Mutations in a minibinder against an Hsp90 ATPase activator homologue

The target was the Activator of Hsp90 ATPase homologue 1/2-like C-terminal domain-containing protein from Actinomycetes.

Target sequence: MSDQIPSEAPEATMDTAVRVSRQVSHPIDDVWKVLLTDEGTEALLGPGGKLGTKGQGWQADDGTHGVTRSFHAKEQIRFSWHRDQDAPATIVDLELAPVDDNTTKLEIVHDKLPVDADREWLSDRWTKALDRIADDAL

Starting minibinder sequence: NLLAFYLMLNEKQQRMFMRILEDAIAAIQLIERIREAGRVTPKARQMLNWEMEDLKSDIKKFLKDVEESQ

This is the structural model for those sequences.
């Protein structure tokens, strides 16, 4: 009998982040270059979403919006994220790490989520974002 | 000394440490621009608040990673 996780209060105690990752068969320099383009950030954020420069506000067509917080070359892009106009800010880190000379791991860490956040929906959203980056922008 | 500390970190932790330094440098540069301007505009204050939040968050993540690898 599988009793695994009948009741899930995921952020009741400790971990508030949603994490997804994907490896791509591209060198880290190439992945980083794509992520600096409007096409790459639209793949990340969804249609209409383009990060711009540090401090710039962005908004995707589905009403999600945020502020571009930082770029750490070939390592991380950080931005705030709001589900809609009235939602509180959350923090998203897109992390890059080399696996080898021709393979890069991308990981999205969505942190500061409220206890009632739909984590399954967010996990699916960010998985699809990584898929778009891997399949369409690269 | 500081170099010895840095060399004892694993590769991930070294990158996290460098990120903290980058955040600190960015904050210092913003402060210098504010001082040169002679006033703190609401936009400059907001940018500084964001920089401080990010610096603190990155320090906390680094210290947690180091502590967990011990």
């Amino acid at each position: 009998m599988s009793d695994q996780i009948p009741s899930e209060a995921p952020e009741a105690t400790m971990d508030t982040a949603v994490r997804v990752s994907r490896q791509v068969s591209h060198p880290i320099d190439d992945v980083w270059k794509v992520l600096l383009t409007d096409e790459g950030t639209e793949a990340l954020l969804g249609p209409g979403g383009k990060l711009g420069t540090k401090g710039q506000g962005w908004q995707a067509d589905d009403g999600t919006h945020g502020v571009t917080r930082s770029f750490h070359a070939k390592e991380q892009i950080r931005f705030s994220w709001h589900r809609d106009q009235d939602a509180p800010a959350t923090i998203v880190d897109l992390e890059l790490a080399p696996v080898d000379d021709n393979t890069t791991k991308l990981e999205i860490v969505h942190d500061k989520l409220p206890v009632d956040a739909d984590r399954e929906w967010l996990s699916d959203r960010w998985t699809k974002a990584l898929d778009r980056i891997a399949d369409d922008a690269l | 000394n500081l170099l010895a500390f840095y060399l004892m970190l694993n590769e991930k932790q070294q990158r996290m440490f460098m990120r903290i330094l980058e955040d600190a440098i960015a904050a210092i540069q913003l402060i210098e621009r504010i001082r040169e301007a002679g006033r703190v505009t609401p936009k400059a204050r907001q940018m500084l608040n964001w920089e401080m939040e990010d610096l603190k968050s990155d320090i906390k993540k680094f210290l947690k990673d180091v502590e967990e690898s011990q």

All structures and binding outcomes described here were computed, and none has been checked by experiment.

The first variant carried R15Y and E53D, and its predicted effect was strongly unfavorable for binding relative to the starting design, the initial reference. Binder Arg15, on helix 2, had rested against target Glu75, and binder Glu53, on helix 3, had formed a salt bridge with target Arg69. The variant could not be placed reliably on the target. Tyrosine removed a positive charge beside an acid, while aspartate shortened the reach toward Arg69, and either could have been responsible.

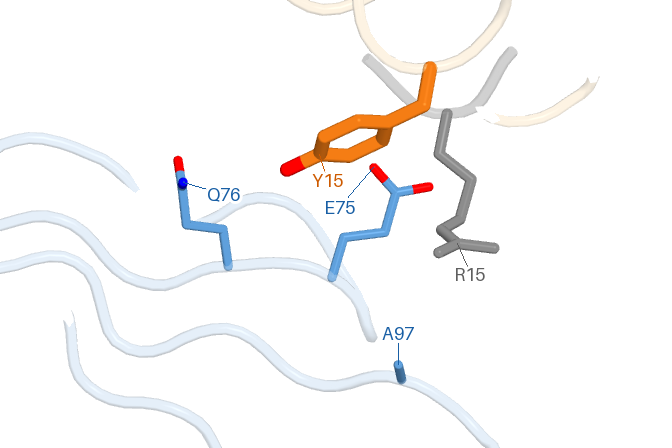
R15Y, with the old side chain in gray, the new one in orange, and target Glu75, Gln76 and Ala97 in blue. Here and below, any dashes link polar atoms that lie close in one sampled model; some don't hold up in repeat predictions, and the text doesn't count them.

Predicted binding by the R19I and E22P variant trailed far behind that of the reference. On helix 2, Arg19 had lain against target His72 and Gln76 and paired with target Glu75 and Glu95, while Glu22 had hydrogen-bonded to His72. No dependable binding mode remained. Isoleucine cannot form salt bridges, and proline tends to disrupt a helix, so both were plausible causes.

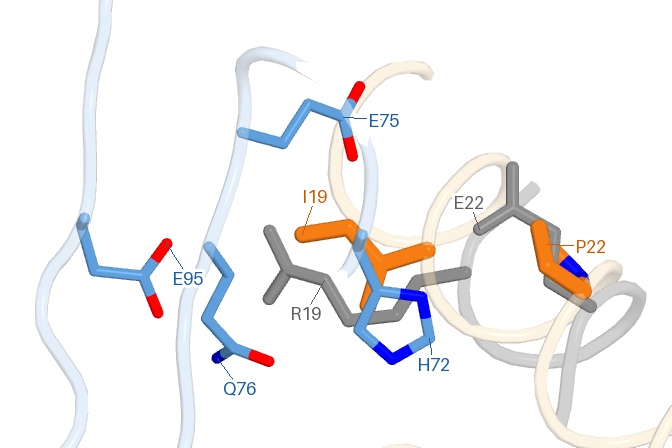
R19I and E22P, laid onto the reference pose, with target His72, Glu75, Gln76 and Glu95.

The binder with I25G, W50E, M52F and F62L roughly matched the reference in predicted binding and was not adopted. Binder positions 25, 52 and 62 had no lasting target contact before or after. Trp50, on helix 3, had leaned on target Val67 and Arg69, and glutamate stayed against Arg69, adding a hydrogen bond involving the backbone. Binder Asp54 and Ser57 gained contacts with target Arg78, but binder Glu53 lost its bridge to Arg69. These gains and losses may have cancelled.

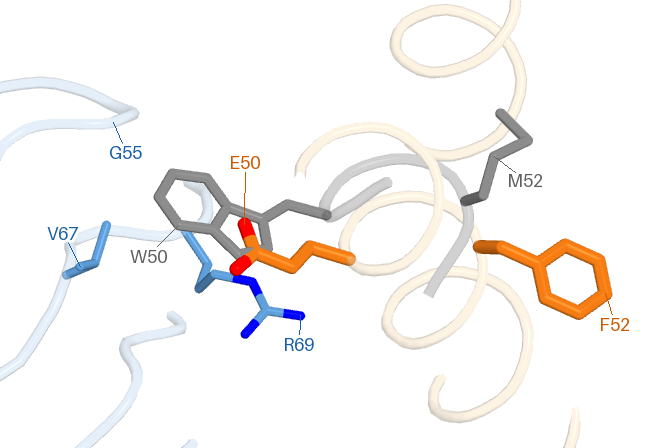
W50E and M52F with target Gly55, Val67 and Arg69.

R15K with E51R was computed to be highly unfavorable for binding. Binder Arg15 had contacted target Glu75, and Glu51 on helix 3 had paired with Lys54 in a target loop, but the variant's position on the target was uncertain. Lysine preserved the charge at position 15, whereas arginine reversed it at 51. Repulsion from Lys54 was therefore a reasonable explanation, although the mutations were not tested separately.

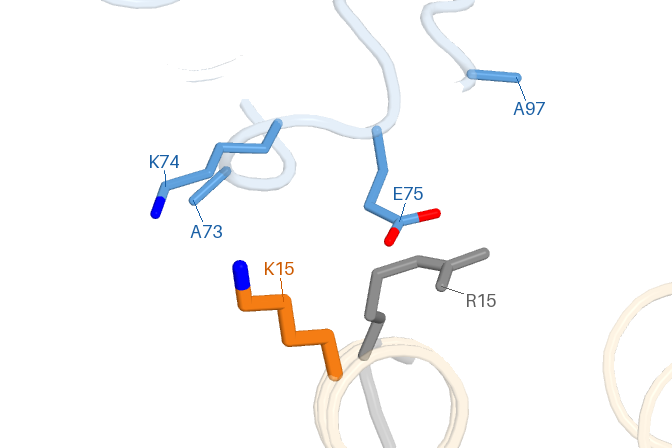
R15K with target Ala73, Lys74, Glu75 and Ala97.

Modelled binding by the variant combining E51N, E53P, S57A and D58A fell far short of the reference. Binder Glu51, Glu53 and Asp58 had formed salt bridges with target Lys54, Arg69 and Arg78, respectively, and binder Ser57 had only grazed Arg78. No convincing complex emerged. Stripping acids from helix 3 probably spoiled its match to this basic surface, and the proline may also have distorted the helix.

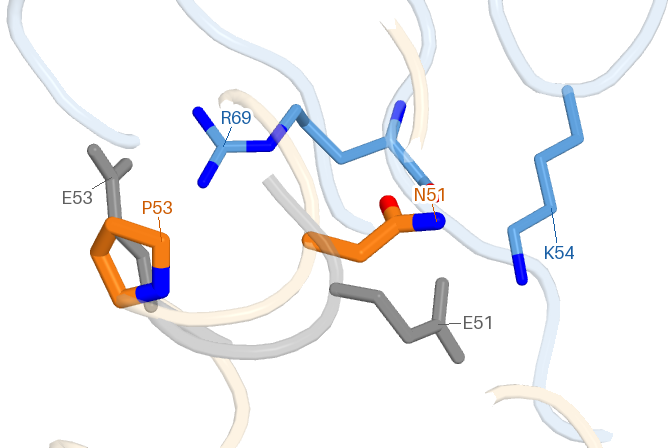
E53P and E51N, superimposed on the reference pose, with target Lys54 and Arg69.

The binder with R19N and A26R was predicted to underperform the reference. Binder Arg19 had reached target His72, Glu75, Gln76 and Glu95, while Ala26, further along helix 2, had sat just within reach of target Lys54. The variant had no trustworthy placement from which to read new contacts. Short, neutral asparagine was presumably a poor substitute for arginine, and the other mutation may have brought a positive charge too near Lys54.

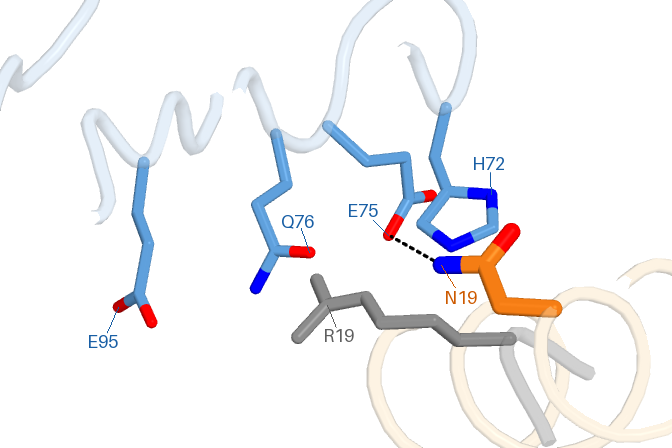
R19N with target His72, Glu75, Gln76 and Glu95.

For W50N with S57D, the predicted effect on binding was favorable, and this variant became the reference. On helix 3, Asn50 gave up the tryptophan's contact with target Val67 but remained against target Arg69. Binder Ser57 had merely brushed target Arg78, whereas Asp57 formed a salt bridge with Lys112 in a target loop. The added charge pair offered a plausible reason for the gain, though a smaller, polar residue at position 50 may have contributed too.

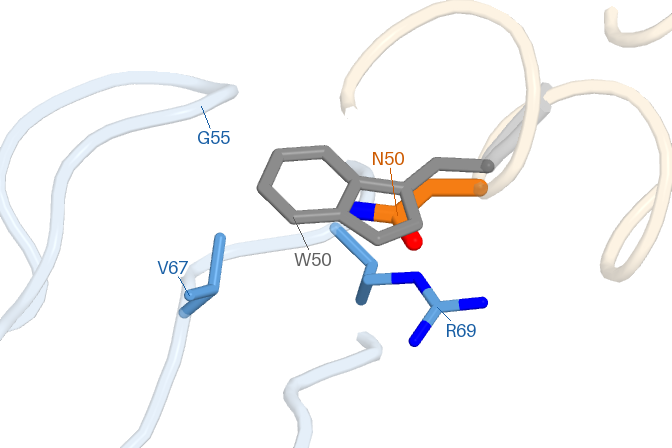
W50N with target Gly55, Val67 and Arg69.

Computed binding by the variant with N1S, D23N, A26D and T41S surpassed that of the reference, and all four mutations were carried forward. The binder's loop positions 1 and 41 made no persistent target contact. On helix 2, Asn23 kept the hydrogen bond to target His72, and Asp26 turned a marginal contact with target Lys54 into a salt bridge. Elsewhere, binder Asn50 gained a hydrogen bond to target Arg69 and binder Asp54 settled against target Arg78, while binder Lys61 lost its bridge to target Asp93. An acid beside Lys54 made chemical sense, but the credit belonged to the whole set.

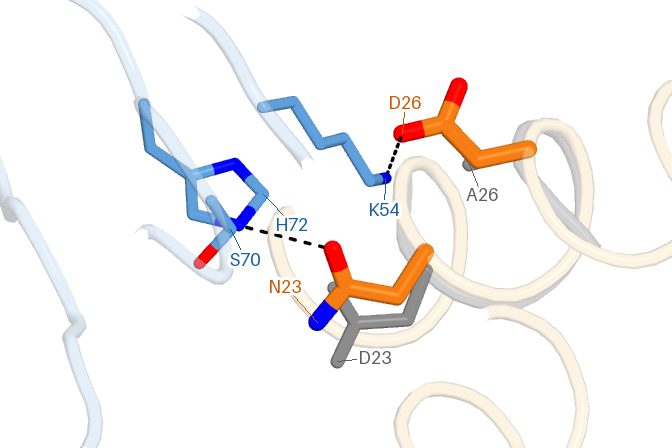
D23N and A26D with target Lys54, Ser70 and His72.

The binder carrying R15N and E51L was expected to bind less well than the new reference. Binder Asn15 still lay against target Glu75, as arginine had, though without a complementary charge. Binder Leu51 lost the glutamate's salt bridge to target Lys54 and found no stable contact in its place. The result suggested that Asp26 did not make Glu51 redundant, but part or all of the cost could have come from position 15.

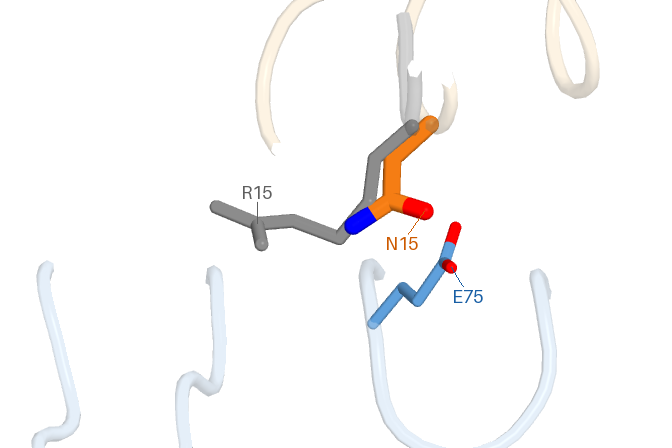
R15N with target Glu75.

The combination of R15Q and E22L had a large unfavorable effect on predicted binding. Binder Gln15 preserved the contact with target Glu75. Binder Glu22 had both pressed against target His72 and hydrogen-bonded to it, whereas leucine, whose side chain cannot hydrogen-bond, hardly reached it. A looser hold on His72 may have combined with the loss of charge at position 15.

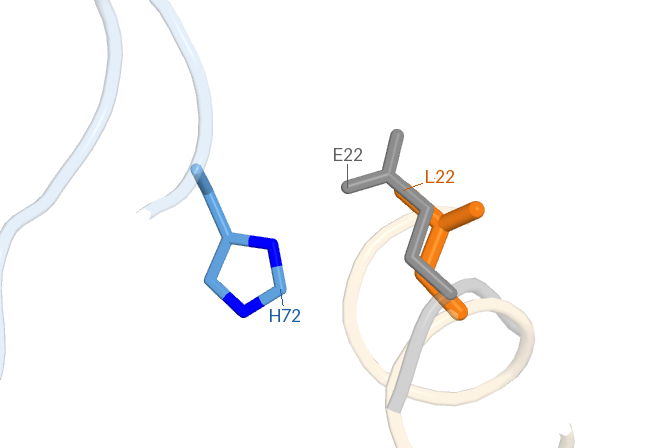
E22L with target His72.

Binding by the Q46V and M47Q variant was predicted to trail that of the reference. Early in helix 3, Gln46 had made a glancing contact with target Val67, and Met47 had rested on target Gly55. Neither replacement stayed in touch with the target. Glycine leaves the surface of a strand exposed, and flexible, nonpolar methionine may have covered it better than glutamine could. Valine is also less suited to a helix than the glutamine it replaced.

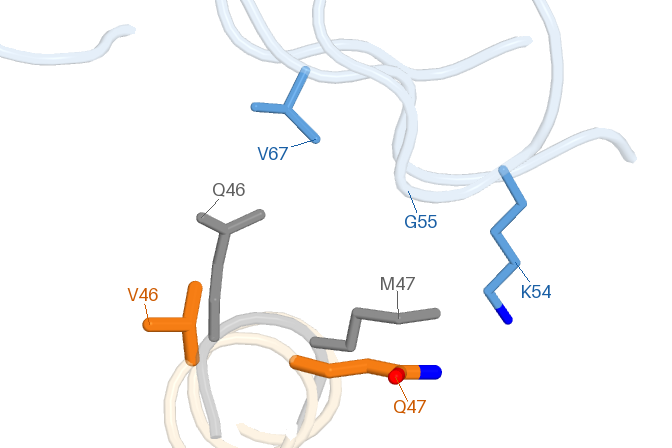
M47Q and Q46V with target Lys54, Gly55 and Val67.

The binder with E22V, R33K, M47N and E51Q underperformed the reference in the predictions. Binder Val22 remained against target His72 without the hydrogen bond, binder Asn47 lost the contact with target Gly55, and binder Gln51 only skimmed target Lys54, where there had been a salt bridge. Position 33 on helix 2 had no regular target partner in either form. With several contacts weakened together, the decline could not be assigned to one mutation.

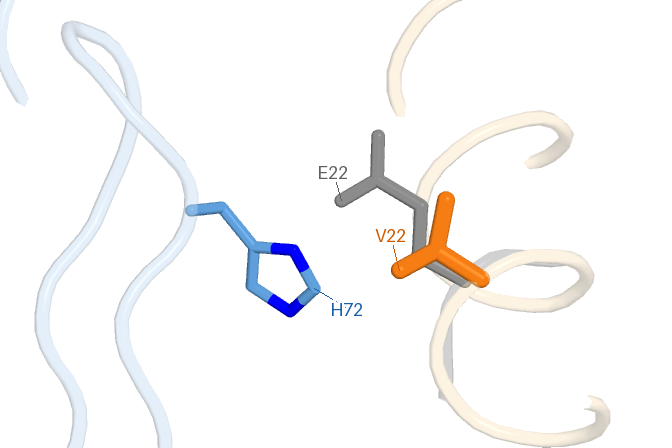
E22V with target His72.

E22V together with N23D was unfavorable for computed binding. On helix 2, valine again touched target His72 without hydrogen-bonding to it, while the restored Asp23 kept its own bond to that histidine. Binder Lys61 regained its bridge to target Asp93, and binder Asn50 lost its hydrogen bond to target Arg69. The outcome fitted a preference for glutamate at position 22, although the reversion at 23 could also have mattered.

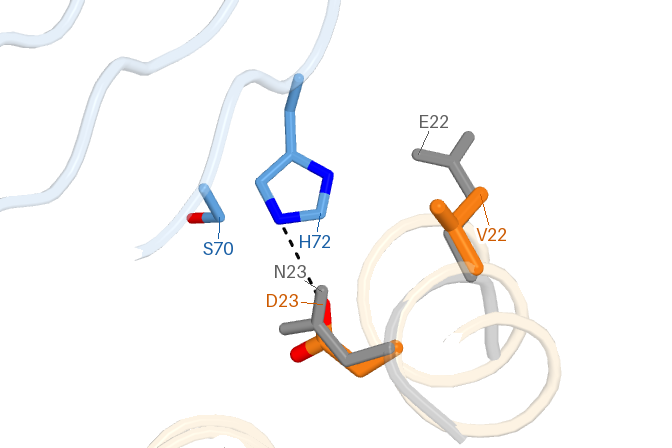
E22V and N23D with target Ser70 and His72.

With K43F, E51D, D54A and K61M, predicted binding dropped far below that of the reference. Along helix 3, Lys43 had lightly touched target Gly55, Glu51 had paired with target Lys54, and Lys61 had paired with target Asp111. Binder Asp54 had nestled against target Arg69 and Arg78, forming salt bridges with both. The variant found no well-defined binding position. Removing the acid shared by those arginines was a likely cause, though the other mutations might have added to it.

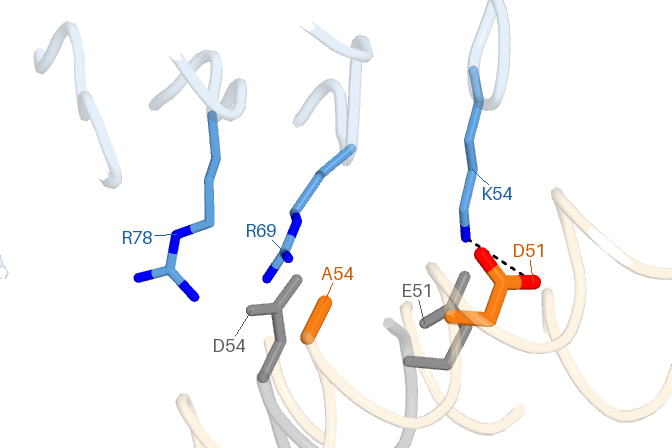
D54A and E51D with target Lys54, Arg69 and Arg78.

The binder bearing R15H, R19L, E22N and D54Y was modelled as much weaker than the reference. Binder Arg15, Arg19 and Glu22 had together engaged the target's His72, Glu75 and Gln76 patch, and binder Asp54 had linked target Arg69 and Arg78. The variant's complex was too uncertain for contacts to be assigned. Both contacting helices lost complementary charges at once, and a bulky tyrosine may also have fitted poorly beside the target's arginines.

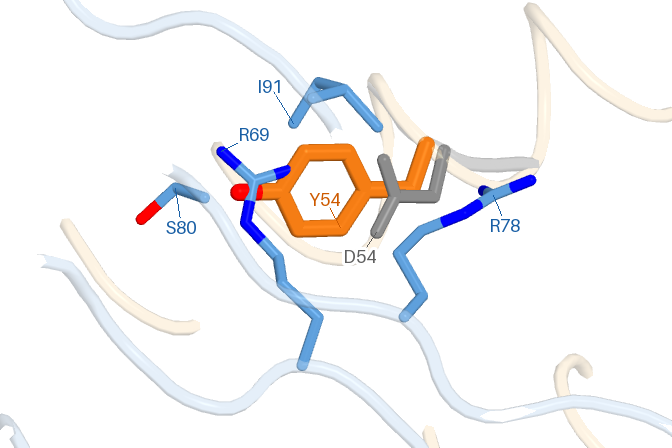
D54Y, overlaid on the reference pose, with target Arg69, Arg78, Ser80 and Ile91.

For K43T with D54E, the predicted effect on binding was strongly unfavorable. Binder Thr43 lost the lysine's faint contact with target Gly55. Binder Glu54 retained the salt bridges to target Arg69 and Arg78 but no longer fitted closely against either, and binder Asn50 lost its hydrogen bond to Arg69. Glutamate is only one methylene longer than aspartate, so this site appeared to depend on length as well as charge, although a contribution from K43T could not be excluded.

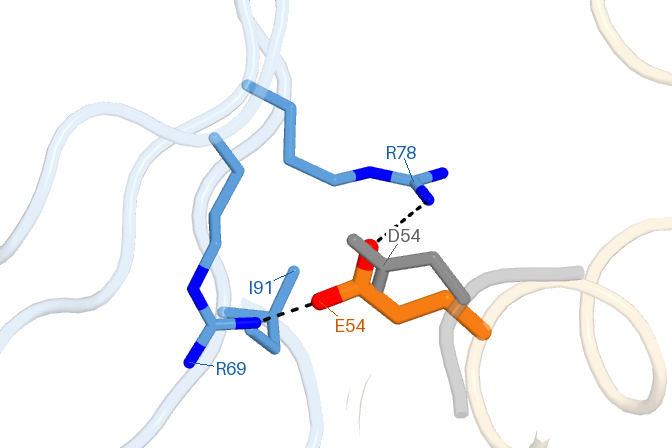
D54E with target Arg69, Arg78 and Ile91.

Predicted binding by the L55I and K56R variant exceeded that of the reference, which it then replaced. Neither of these helix 3 positions was in sustained contact with the target before or after mutation, so the contacts did not explain the gain. Both lay between binder Asp54 and Asp57, and an indirect effect on how the helix presented those acids was possible but unproven.

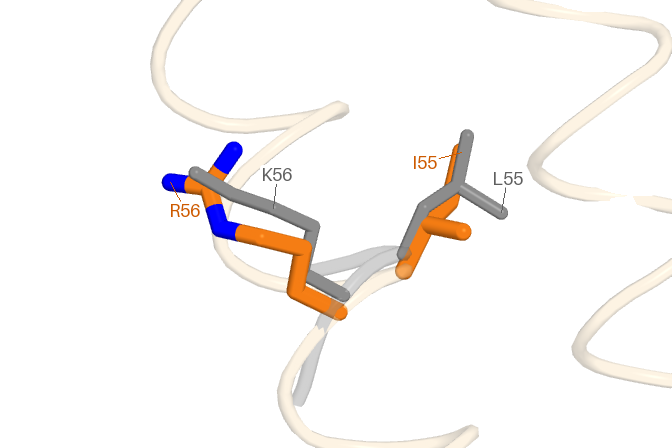
K56R and L55I, with no target residue near enough to be drawn.

The binder with E22Q and N50Q was computed to bind less well than that reference. Binder Gln22 kept a hydrogen bond to target His72 but lost the glutamate's close packing there, and binder Gln50 lay against target Arg69 as asparagine had. A hydrogen bond alone may have been insufficient at position 22, or the longer side chain may have suited position 50 less well.

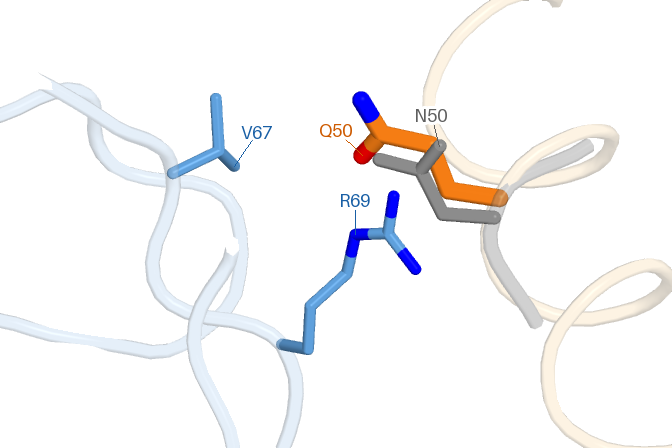
N50Q with target Val67 and Arg69.

The best design overall was the L55I and K56R variant, which also inherited N1S, D23N, A26D, T41S, W50N and S57D. Its predicted binding was far better than that of the starting design, and its interface was modelled with confidence.

Final sequence: SLLAFYLMLNEKQQRMFMRILENAIDAIQLIERIREAGRVSPKARQMLNNEMEDIRDDIKKFLKDVEESQ

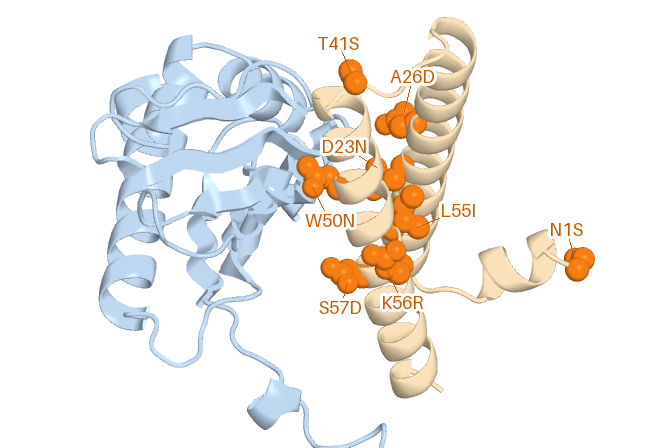
The whole final complex, with the target in pale blue, the binder in pale orange, and side chains that differ from the start as orange spheres.

Taken together, the predictions favored a binder that presented acids to the target's basic strands and loops. On helix 3, these were Glu51 for target Lys54, Glu53 for target Arg69, Asp57 for target Lys112, Asp58 for target Arg78, and a short aspartate at position 54 shared by both arginines. Around them, binder Met47 covered target Gly55, binder Asn50 met Arg69 with no need for an aromatic ring, and binder Lys61 paired with target Asp111 despite lying near the like charge of Arg78. On helix 2, the favored pattern was arginine at 15 and 19 beside target Glu75, glutamate at 22 and a hydrogen-bonding asparagine at 23 beside target His72, and aspartate at 26 facing target Lys54.

The predictions disfavored variants that put positive charge near target Lys54, neutralized the helix 3 acids, resized binder Asp54, introduced proline into a contacting helix, or replaced binder Arg15, Arg19, Glu22 or Met47. Because every variant combined mutations, these preferences were better supported as an overall pattern of matched charge and side-chain length than as rules for single residues.